# Redesigning a minibinder against a Campylobacterota nucleotidyl-binding protein

The target was a nucleotidyl-binding protein from Campylobacterota, possibly a single domain of it. Its site combined a helical surface bearing leucines and histidines with neighbouring strands and loops.

Target sequence: MSGITFSKINLSHLIDHHIALLERFGIKDEVPFSLIFFSLEERKEIDSLEMFQRILRRTDAIFNHSNHYVVMLTGTDWNGATEVLSGIQNFLDQEPFDNVVTYPEDGADAKALLHRLRDLVETNCNIKTDLLK

Starting minibinder, 73 residues in three helices: HLSLAEKARYVHIASAMAQFLYAALEARRSGDSDEEAEFYIRKFEEYARENPEIAREVLRDFERDRERERDRQ

Folding the sequences together gives this model.
Amino acid sequence: MSGITFSKINLSHLIDHHIALLERFGIKDEVPFSLIFFSLEERKEIDSLEMFQRILRRTDAIFNHSNHYVVMLTGTDWNGATEVLSGIQNFLDQEPFDNVVTYPEDGADAKALLHRLRDLVETNCNIKTDLLK
Amino acid sequence: HLSLAEKARYVHIASAMAQFLYAALEARRSGDSDEEAEFYIRKFEEYARENPEIAREVLRDFERDRERERDRQ
């Protein structure tokens, strides 16, 4: 039930919609959210379902293209997001790179947040992905 | 009056519901099977049943975005 995987979705639009909702409810300055990136590389999709069920909340949004993943963690600051990403990386036996951005510290809108995350991922992992465009 | 926690939960749920609608739309635009689009619609309906006020708000936003997109094309 947790961590439903979304494919072929416009991540940028959904981030900006979330920010607009925070503004509408007047909680923009009090409720952060984070984006994390990881890659399954050559791992099978079946293994990813168990990981998502164990690590992510039922309502966490998972965005996927090929073997690259971005998760939007609503209500989650940088520290919480790095803990979630570390759990995923441990499950995948990967090196711990902090491919994490947090609203509003790392950007005021989807364009800024995704640009920052893209730069981190390219620097840390030498990966380019359509998910971050 | 809603508490901070209640507002945060509403925004979280509204965002998840919007994601289901846009996933269904994208599945249809890319030529994927109707089965994939139906899955996302069923997920939206599940949440809407439990959260009818949020669902109305999400649908209003979704309709506005589609009108804006249609006008550009």
């Amino acid at each position: 039930m947790s961590g439903i995987t979304f494919s072929k979705i416009n991540l940028s639009h959904l981030i900006d919609h979330h920010i607009a909702l925070l503004e509408r409810f007047g909680i923009k300055d009090e409720v952060p959210f984070s984006l994390i990136f990881f890659s399954l590389e050559e791992r099978k999709e079946i293994d990813s379902l168990e990981m998502f069920q164990r690590i992510l909340r039922r309502t966490d949004a998972i965005f996927n293209h090929s073997n690259h993943y971005v998760v939007m963690l609503t209500g989650t600051d940088w520290n919480g997001a790095t803990e979630v990403l570390s759990g995923i990386q441990n499950f995948l036996d990967q090196e711990p790179f902090d491919n994490v951005v947090t609203y509003p510290e790392d950007g005021a809108d989807a364009k800024a947040l995704l640009h920052r995350l893209r730069d981190l991922v390219e620097t840390n992992c030498n990966i380019k992905t359509d998910l971050l465009k | 009056h809603l508490s901070l926690a209640e507002k945060a939960r509403y925004v979280h749920i509204a965002s998840a519901m919007a994601q289901f609608l846009y996933a269904a739309l994208e599945a249809r635009r890319s030529g994927d099977s109707d089965e994939e689009a139906e899955f996302y619609i069923r997920k939206f309906e599940e949440y809407a049943r439990e959260n009818p006020e949020i669902a109305r708000e999400v649908l209003r936003d979704f309709e506005r975005d589609r009108e804006r997109e249609r006008d550009r094309q």

Whether each change strengthened or weakened binding was computed, as were the structures, and none of it was confirmed experimentally. Each trial was made on the best design so far, called the reference, and compared with it. Replacements always refer to the binder and were carried forward only where stated.

## Trial 1: S15→T/Y22→M/R72→E

In helix 1, S15 hydrogen-bonded to target H18, and Y22 lay against target I9, H13 and L14. R72, in helix 3, had no lasting partner. Predicted affinity increased, and all three replacements entered the reference.

T15 kept the hydrogen bond and also reached target L14, plausibly through its extra methyl group. M22 met target N10 and H17, bonding to N10 through the backbone, although hydrogen bonds to target H13 and H17 were lost. No single replacement could be credited.

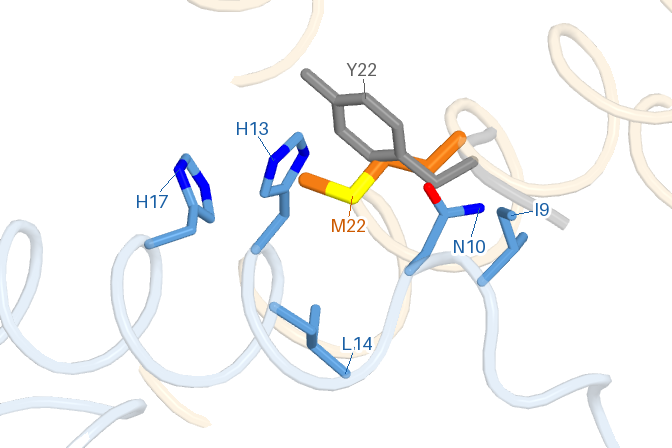
Y22→M beside target N10, H13 and H17, with the old side chain gray, the new one orange and target residues blue. Each close-up shows one of several predicted models, with close polar atoms joined by dashes; the text follows the consensus of the predictions, so the two can differ.

## Trial 2: V11→L/F20→L/E50→D

In helix 1, V11 sat among target L21, L22 and F25, and F20 touched target I4 and F6. E50, in helix 2, formed a salt bridge with target R58. The combination decreased predicted affinity.

L11 additionally reached target I27, L20 lost target I4, and the shorter D50 lost the salt bridge. Crowding at position 11 or the missing charge pair may have contributed.

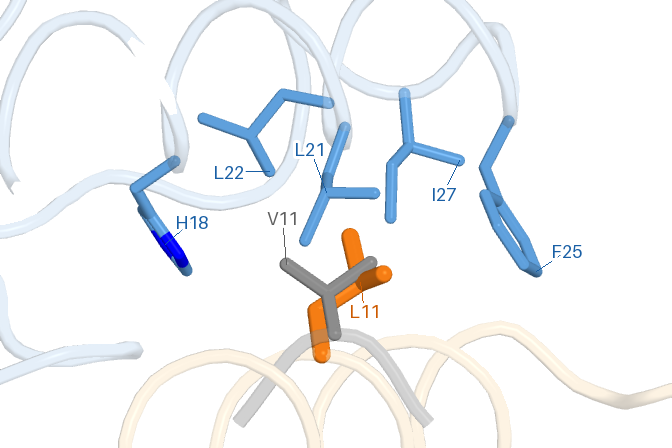
V11→L among target L21, L22, F25 and I27.

## Trial 3: L4→G/K43→V/Y47→F

L4, early in helix 1, rested against target I27 and E30. In helix 2, K43 touched target I4 and Y47 touched target R58. Predicted affinity decreased sharply.

The binder could not be placed reliably, so contacts offered no explanation. Glycine removes side-chain packing and tends to destabilize helices, which made it one suspect.

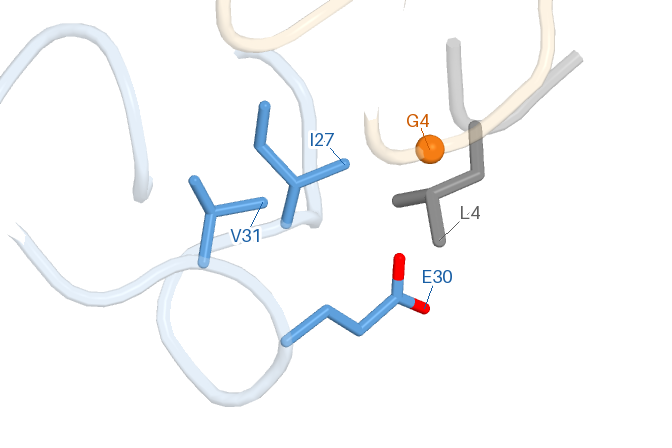
L4→G near target I27, E30 and V31.

## Trial 4: M22→Q/Y47→M/R64→D

M22 contacted target N10 and H17, Y47 met target R58, and R64 in helix 3 lay near the similarly charged target R24. A decrease in predicted affinity followed.

Q22 touched target H13 instead, M47 only grazed target T59, and D64 found no partner. Lost packing may have outweighed any relief of charge repulsion.

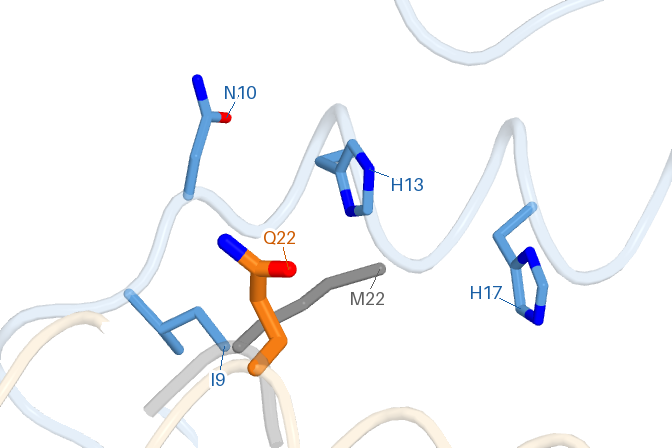
M22→Q beside target N10, H13 and H17.

## Trial 5: K43→Q

K43 lay against target I4. With glutamine there, predicted affinity was essentially unchanged.

Q43 hydrogen-bonded to target R58, while the binder moved, drawing its Q19 off target F6 and its F20 off target I4 and F6. The new bond may have offset those losses, or they may have mattered little.

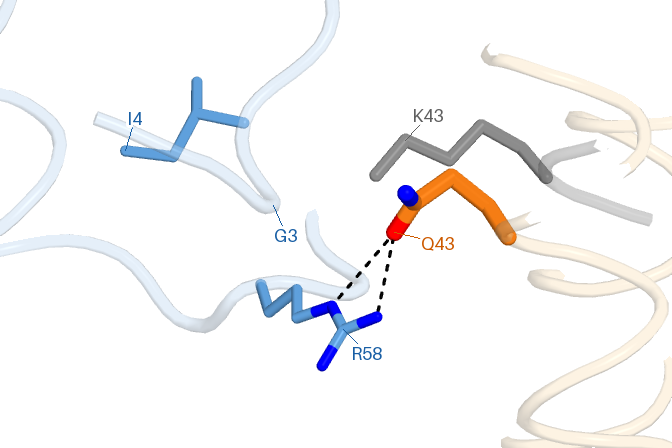
K43→Q with target G3, I4 and R58.

## Trial 6: L4→G/H12→R/E26→D

Along helix 1, L4 touched target I27 and E30, H12 hydrogen-bonded to target T74, and E26 met target I9. Together the replacements greatly decreased predicted affinity.

G4 held no contact, R12 leaned on target T59 without the old hydrogen bond, and D26 only brushed the target. Both trials containing G4 fared badly, though neither isolated it.

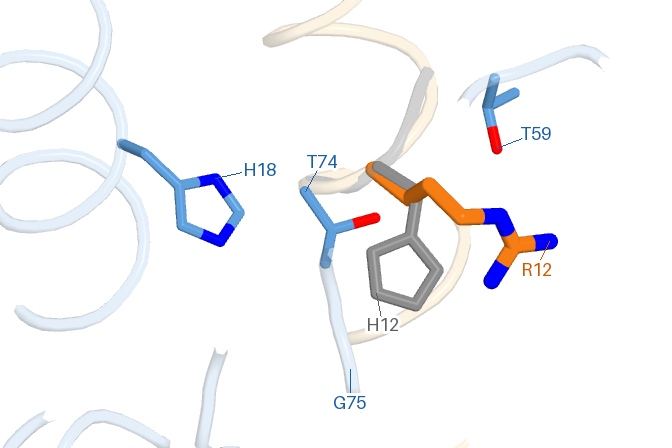
H12→R near target H18, T59 and T74.

## Trial 7: D61→Y

D61, in helix 3, formed a salt bridge with target R24. Tyrosine decreased predicted affinity.

Y61 settled against target H17, while binder M22 lost that residue and its bond to target N10. Ring packing apparently did not make up for the lost charge pair and these rearrangements.

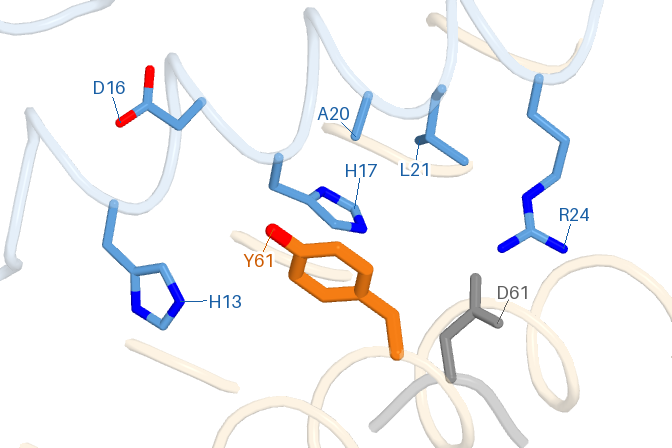
D61→Y beside target H17 and R24.

## Trial 8: K7→W/E26→F/E50→W

K7, in helix 1, lay along target F25 and I27, E26 touched target I9, and E50 paired with target R58. There was a large decrease in predicted affinity.

No dependable binding arrangement emerged. The site may not have accommodated bulky rings in place of three flexible, charged side chains, but the cause remained unresolved.

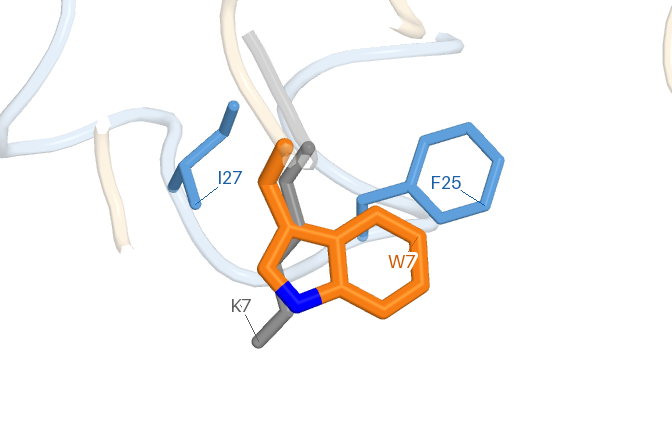
K7→W beside target F25 and I27.

## Trial 9: Y40→S/K43→F/Y47→D

These helix 2 residues touched target F6, I4 and R58, respectively. Predicted affinity decreased.

F43 made a backbone hydrogen bond with target R58, and D47 formed a salt bridge with it. However, S40 lost contact, and binder F20 and M22 also lost partners. The new polar interactions seemingly failed to repay these losses.

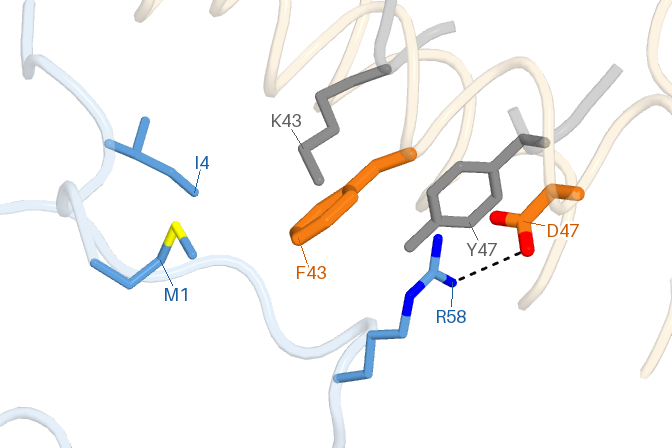
K43→F/Y47→D near target I4 and R58.

## Trial 10: T15→W

T15 fitted against target L14 and hydrogen-bonded to target H18. On its own, tryptophan decreased predicted affinity steeply.

W15 reached further, to target A61, M72 and T74, but the hydrogen bond disappeared, and binder A8, Q19 and F20 each lost a contact. The large ring probably kept helix 1 from seating properly, despite touching more residues itself.

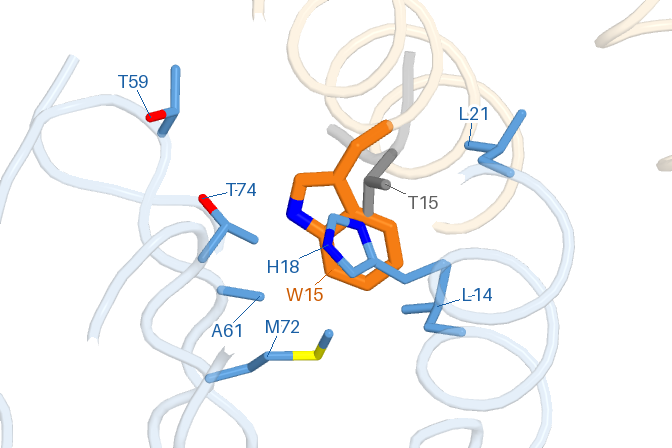
T15→W among target L14, H18, A61, M72 and T74.

## Trial 11: A8→K

A8, in helix 1, touched target V31. Predicted affinity stayed about level.

K8 kept that contact, although binder L4 lost target E30. The position probably had enough room for lysine to point its charge toward solvent.

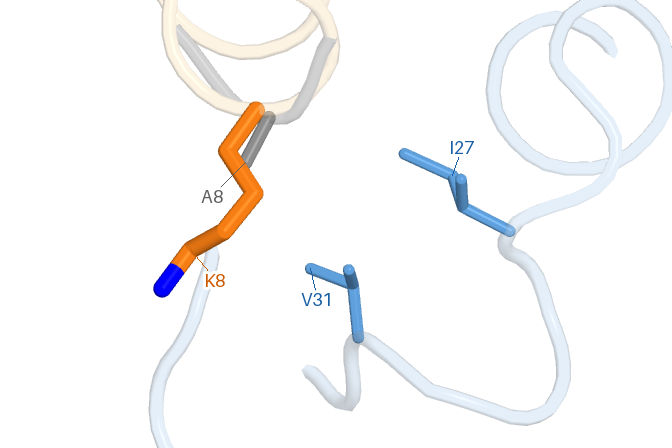
A8→K near target I27 and V31.

## Trial 12: Y10→F/A14→G/Y40→E

In helix 1, Y10 rested on target F25 and A14 grazed target L21, while Y40 in helix 2 touched target F6. This set decreased predicted affinity.

F10 retained its partner, G14 made only faint contacts, E40 disengaged, and the binder moved. A more flexible helix or the missing ring at position 40 could have been responsible.

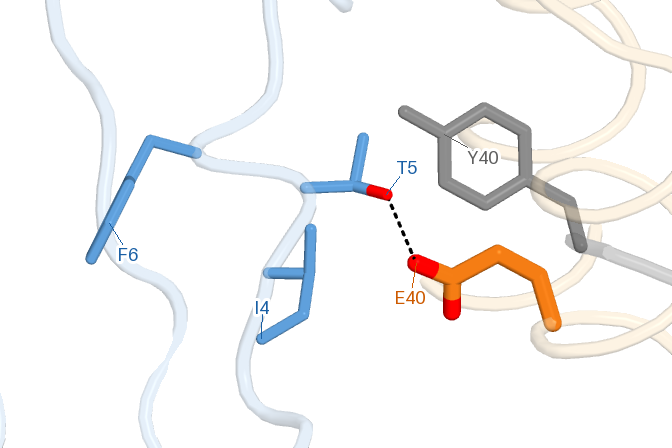
Y40→E beside target I4, T5 and F6.

## Trial 13: Y10→V

The ring of Y10 lay against target F25. Valine made no appreciable difference to predicted affinity.

V10 preserved the contact, though binder M22 and E26 each lost an interaction. A smaller nonpolar side chain appeared sufficient here.

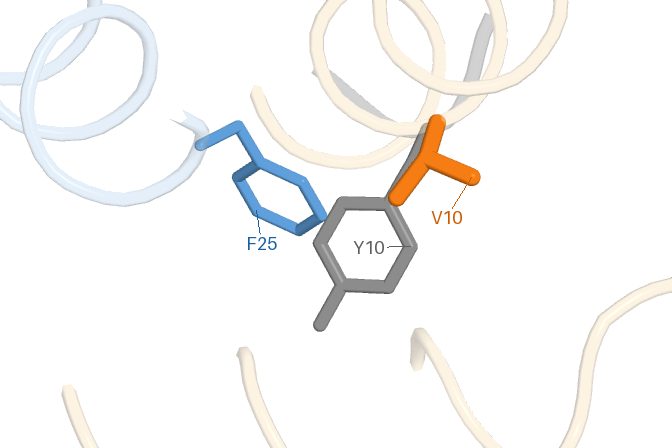
Y10→V beside target F25.

## Trial 14: V11→Y

V11 occupied the hydrophobic patch of target L21, L22 and F25. Predicted affinity decreased drastically.

The variant had no trustworthy placement on the target. Tyrosine was probably too large for a space that suited valine, consistent with possible crowding by leucine in trial 2.

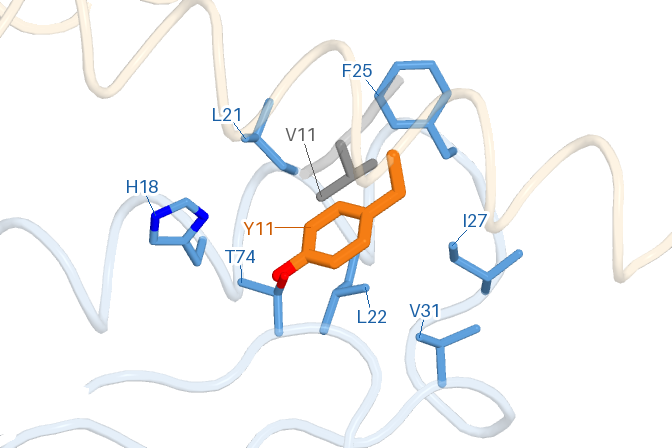
V11→Y among target L21, L22 and F25.

## Trial 15: Q19→F

Q19, in helix 1, touched target F6, L14 and F63. Phenylalanine increased predicted affinity and was carried into the reference.

F19 kept those partners and added target A61, so a hydrophobic ring likely suited this nonpolar patch better than an amide. Nearby, binder T15 reached target T74, M22 reached target F63, and E26 hydrogen-bonded to target N10. The gain came even though binder F20 left target I4 and F6.

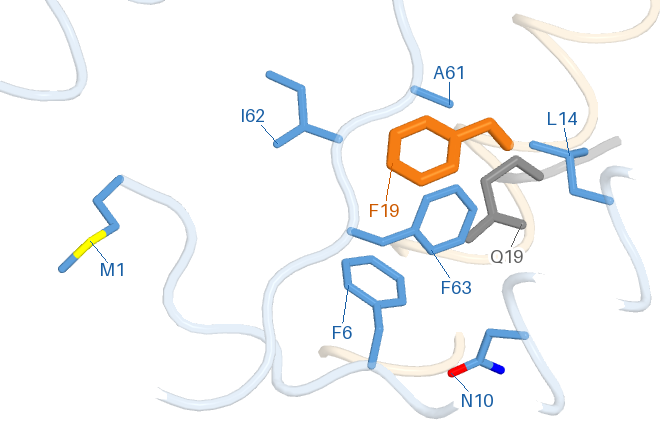
Q19→F among target F6, L14, A61 and F63.

## Trial 16: F20→P/D65→I/E69→M

F20 now only grazed target R58. In helix 3, D65 hydrogen-bonded to target H13, and E69 had no regular partner. The three replacements sharply decreased predicted affinity.

P20 touched target I4, I65 lost target H13, and the binder moved, separating its M22 and E26 from target N10. Proline lacks the backbone NH that a helix needs and may have distorted helix 1, although the lost bond at position 65 could also have mattered.

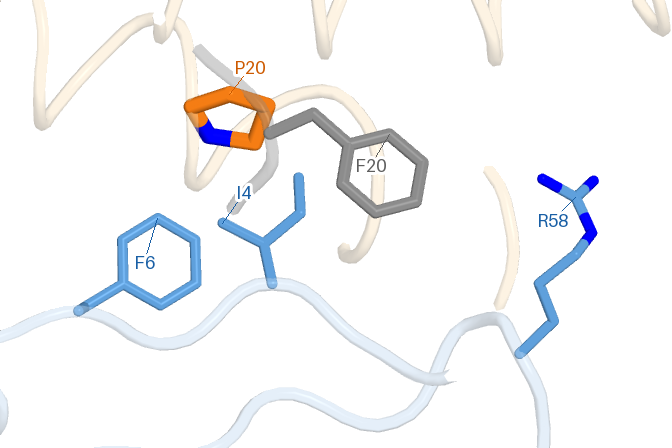
F20→P near target I4, F6 and R58.

## Trial 17: Y10→I/T15→Q/E57→Q

Y10 touched target F25, T15 met target L14, H18 and T74, and E57 in helix 3 formed a salt bridge with target R24. The resulting decrease in predicted affinity was large.

I10 kept its contact, and Q15 retained the hydrogen bond to target H18 while adding target M72. Neutral Q57 lost the salt bridge. Since position 10 had tolerated valine, the lost charge or extra length at position 15 seemed the likelier cause.

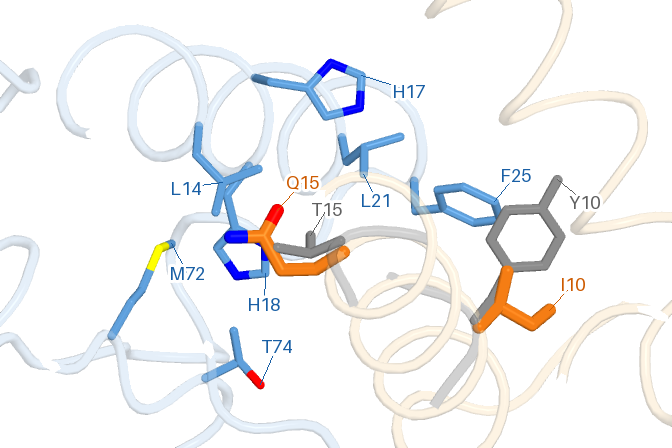
T15→Q/Y10→I with target L14, H18, F25, M72 and T74.

## Trial 18: D32→R/K43→Q/Y47→M

D32, in a loop, brushed target G3. K43 now hydrogen-bonded to the backbone of target R58, and Y47 rested on target T59. Predicted affinity decreased.

All three new side chains made only glancing contacts. Q43 had been tolerated in the earlier reference, so lost tyrosine packing was a plausible cause, though it was not isolated.

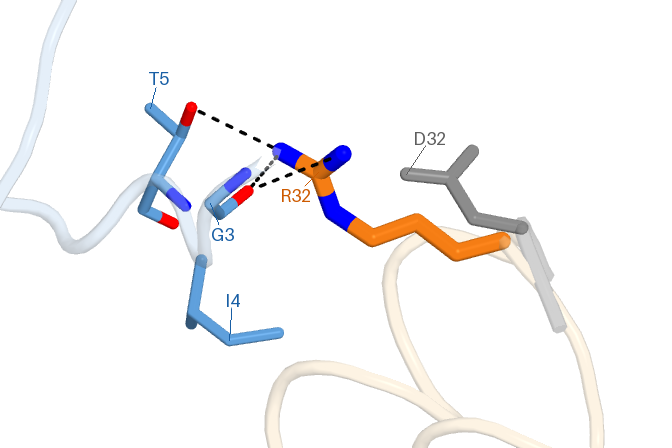
D32→R near target G3, I4 and T5.

## Trial 19: A16→I

A16, in helix 1, sat against target T59. Isoleucine brought a steep decrease in predicted affinity.

I16 merely skimmed target A61, and the binder shifted, its T15 losing target T74 and its F19 losing target A61. The branched side chain probably did not fit where a methyl group had.

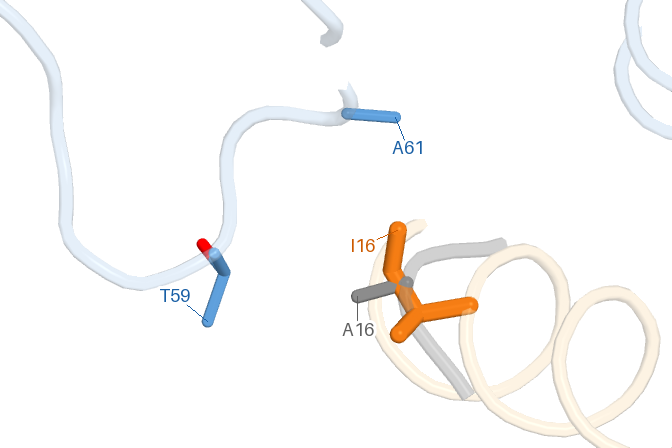
A16→I beside target T59 and A61.

## The final design: S15→T/Q19→F/Y22→M/R72→E

The best design came from trial 15 and included the replacements of trial 1. Its predicted affinity was far higher than that of the starting binder, and its interface was modelled with confidence.

Final sequence: HLSLAEKARYVHIATAMAFFLMAALEARRSGDSDEEAEFYIRKFEEYARENPEIAREVLRDFERDRERERDEQ

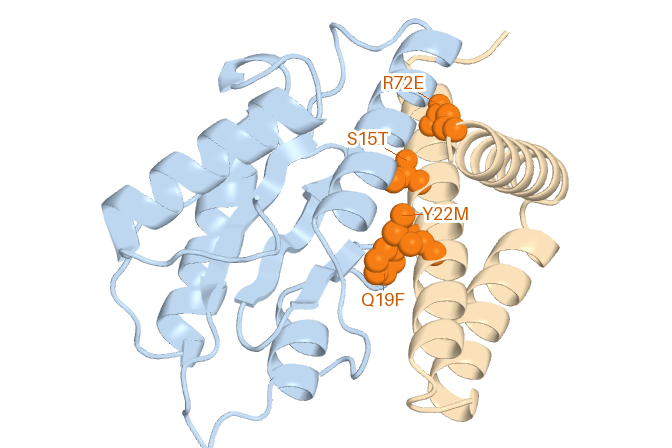
The whole final complex, with the target pale blue, the binder pale orange and side chains differing from the start as orange spheres.

## What the target wanted from a binder

The predictions favored an interface carried by helix 1, with side chains closely matched to the available space. Valine suited binder position 11, against target L21, L22 and F25. Position 15 favored a small hydrogen-bonding residue such as threonine beside target H18, and position 16 favored alanine against target T59. Position 19 rewarded a hydrophobic ring among target F6, L14, A61 and F63.

Around this core, the predictions favored an acidic residue at binder position 61, opposite target R24. Combined replacements gave less certain support for keeping binder L4, H12, M22, Y40, Y47, E57 and D65, while positions 8, 10 and 43 each tolerated a single replacement. The predictions argued against added bulk at positions 11, 15 and 16, against removing salt bridges to target R24 and, more tentatively, against glycine or proline in helix 1.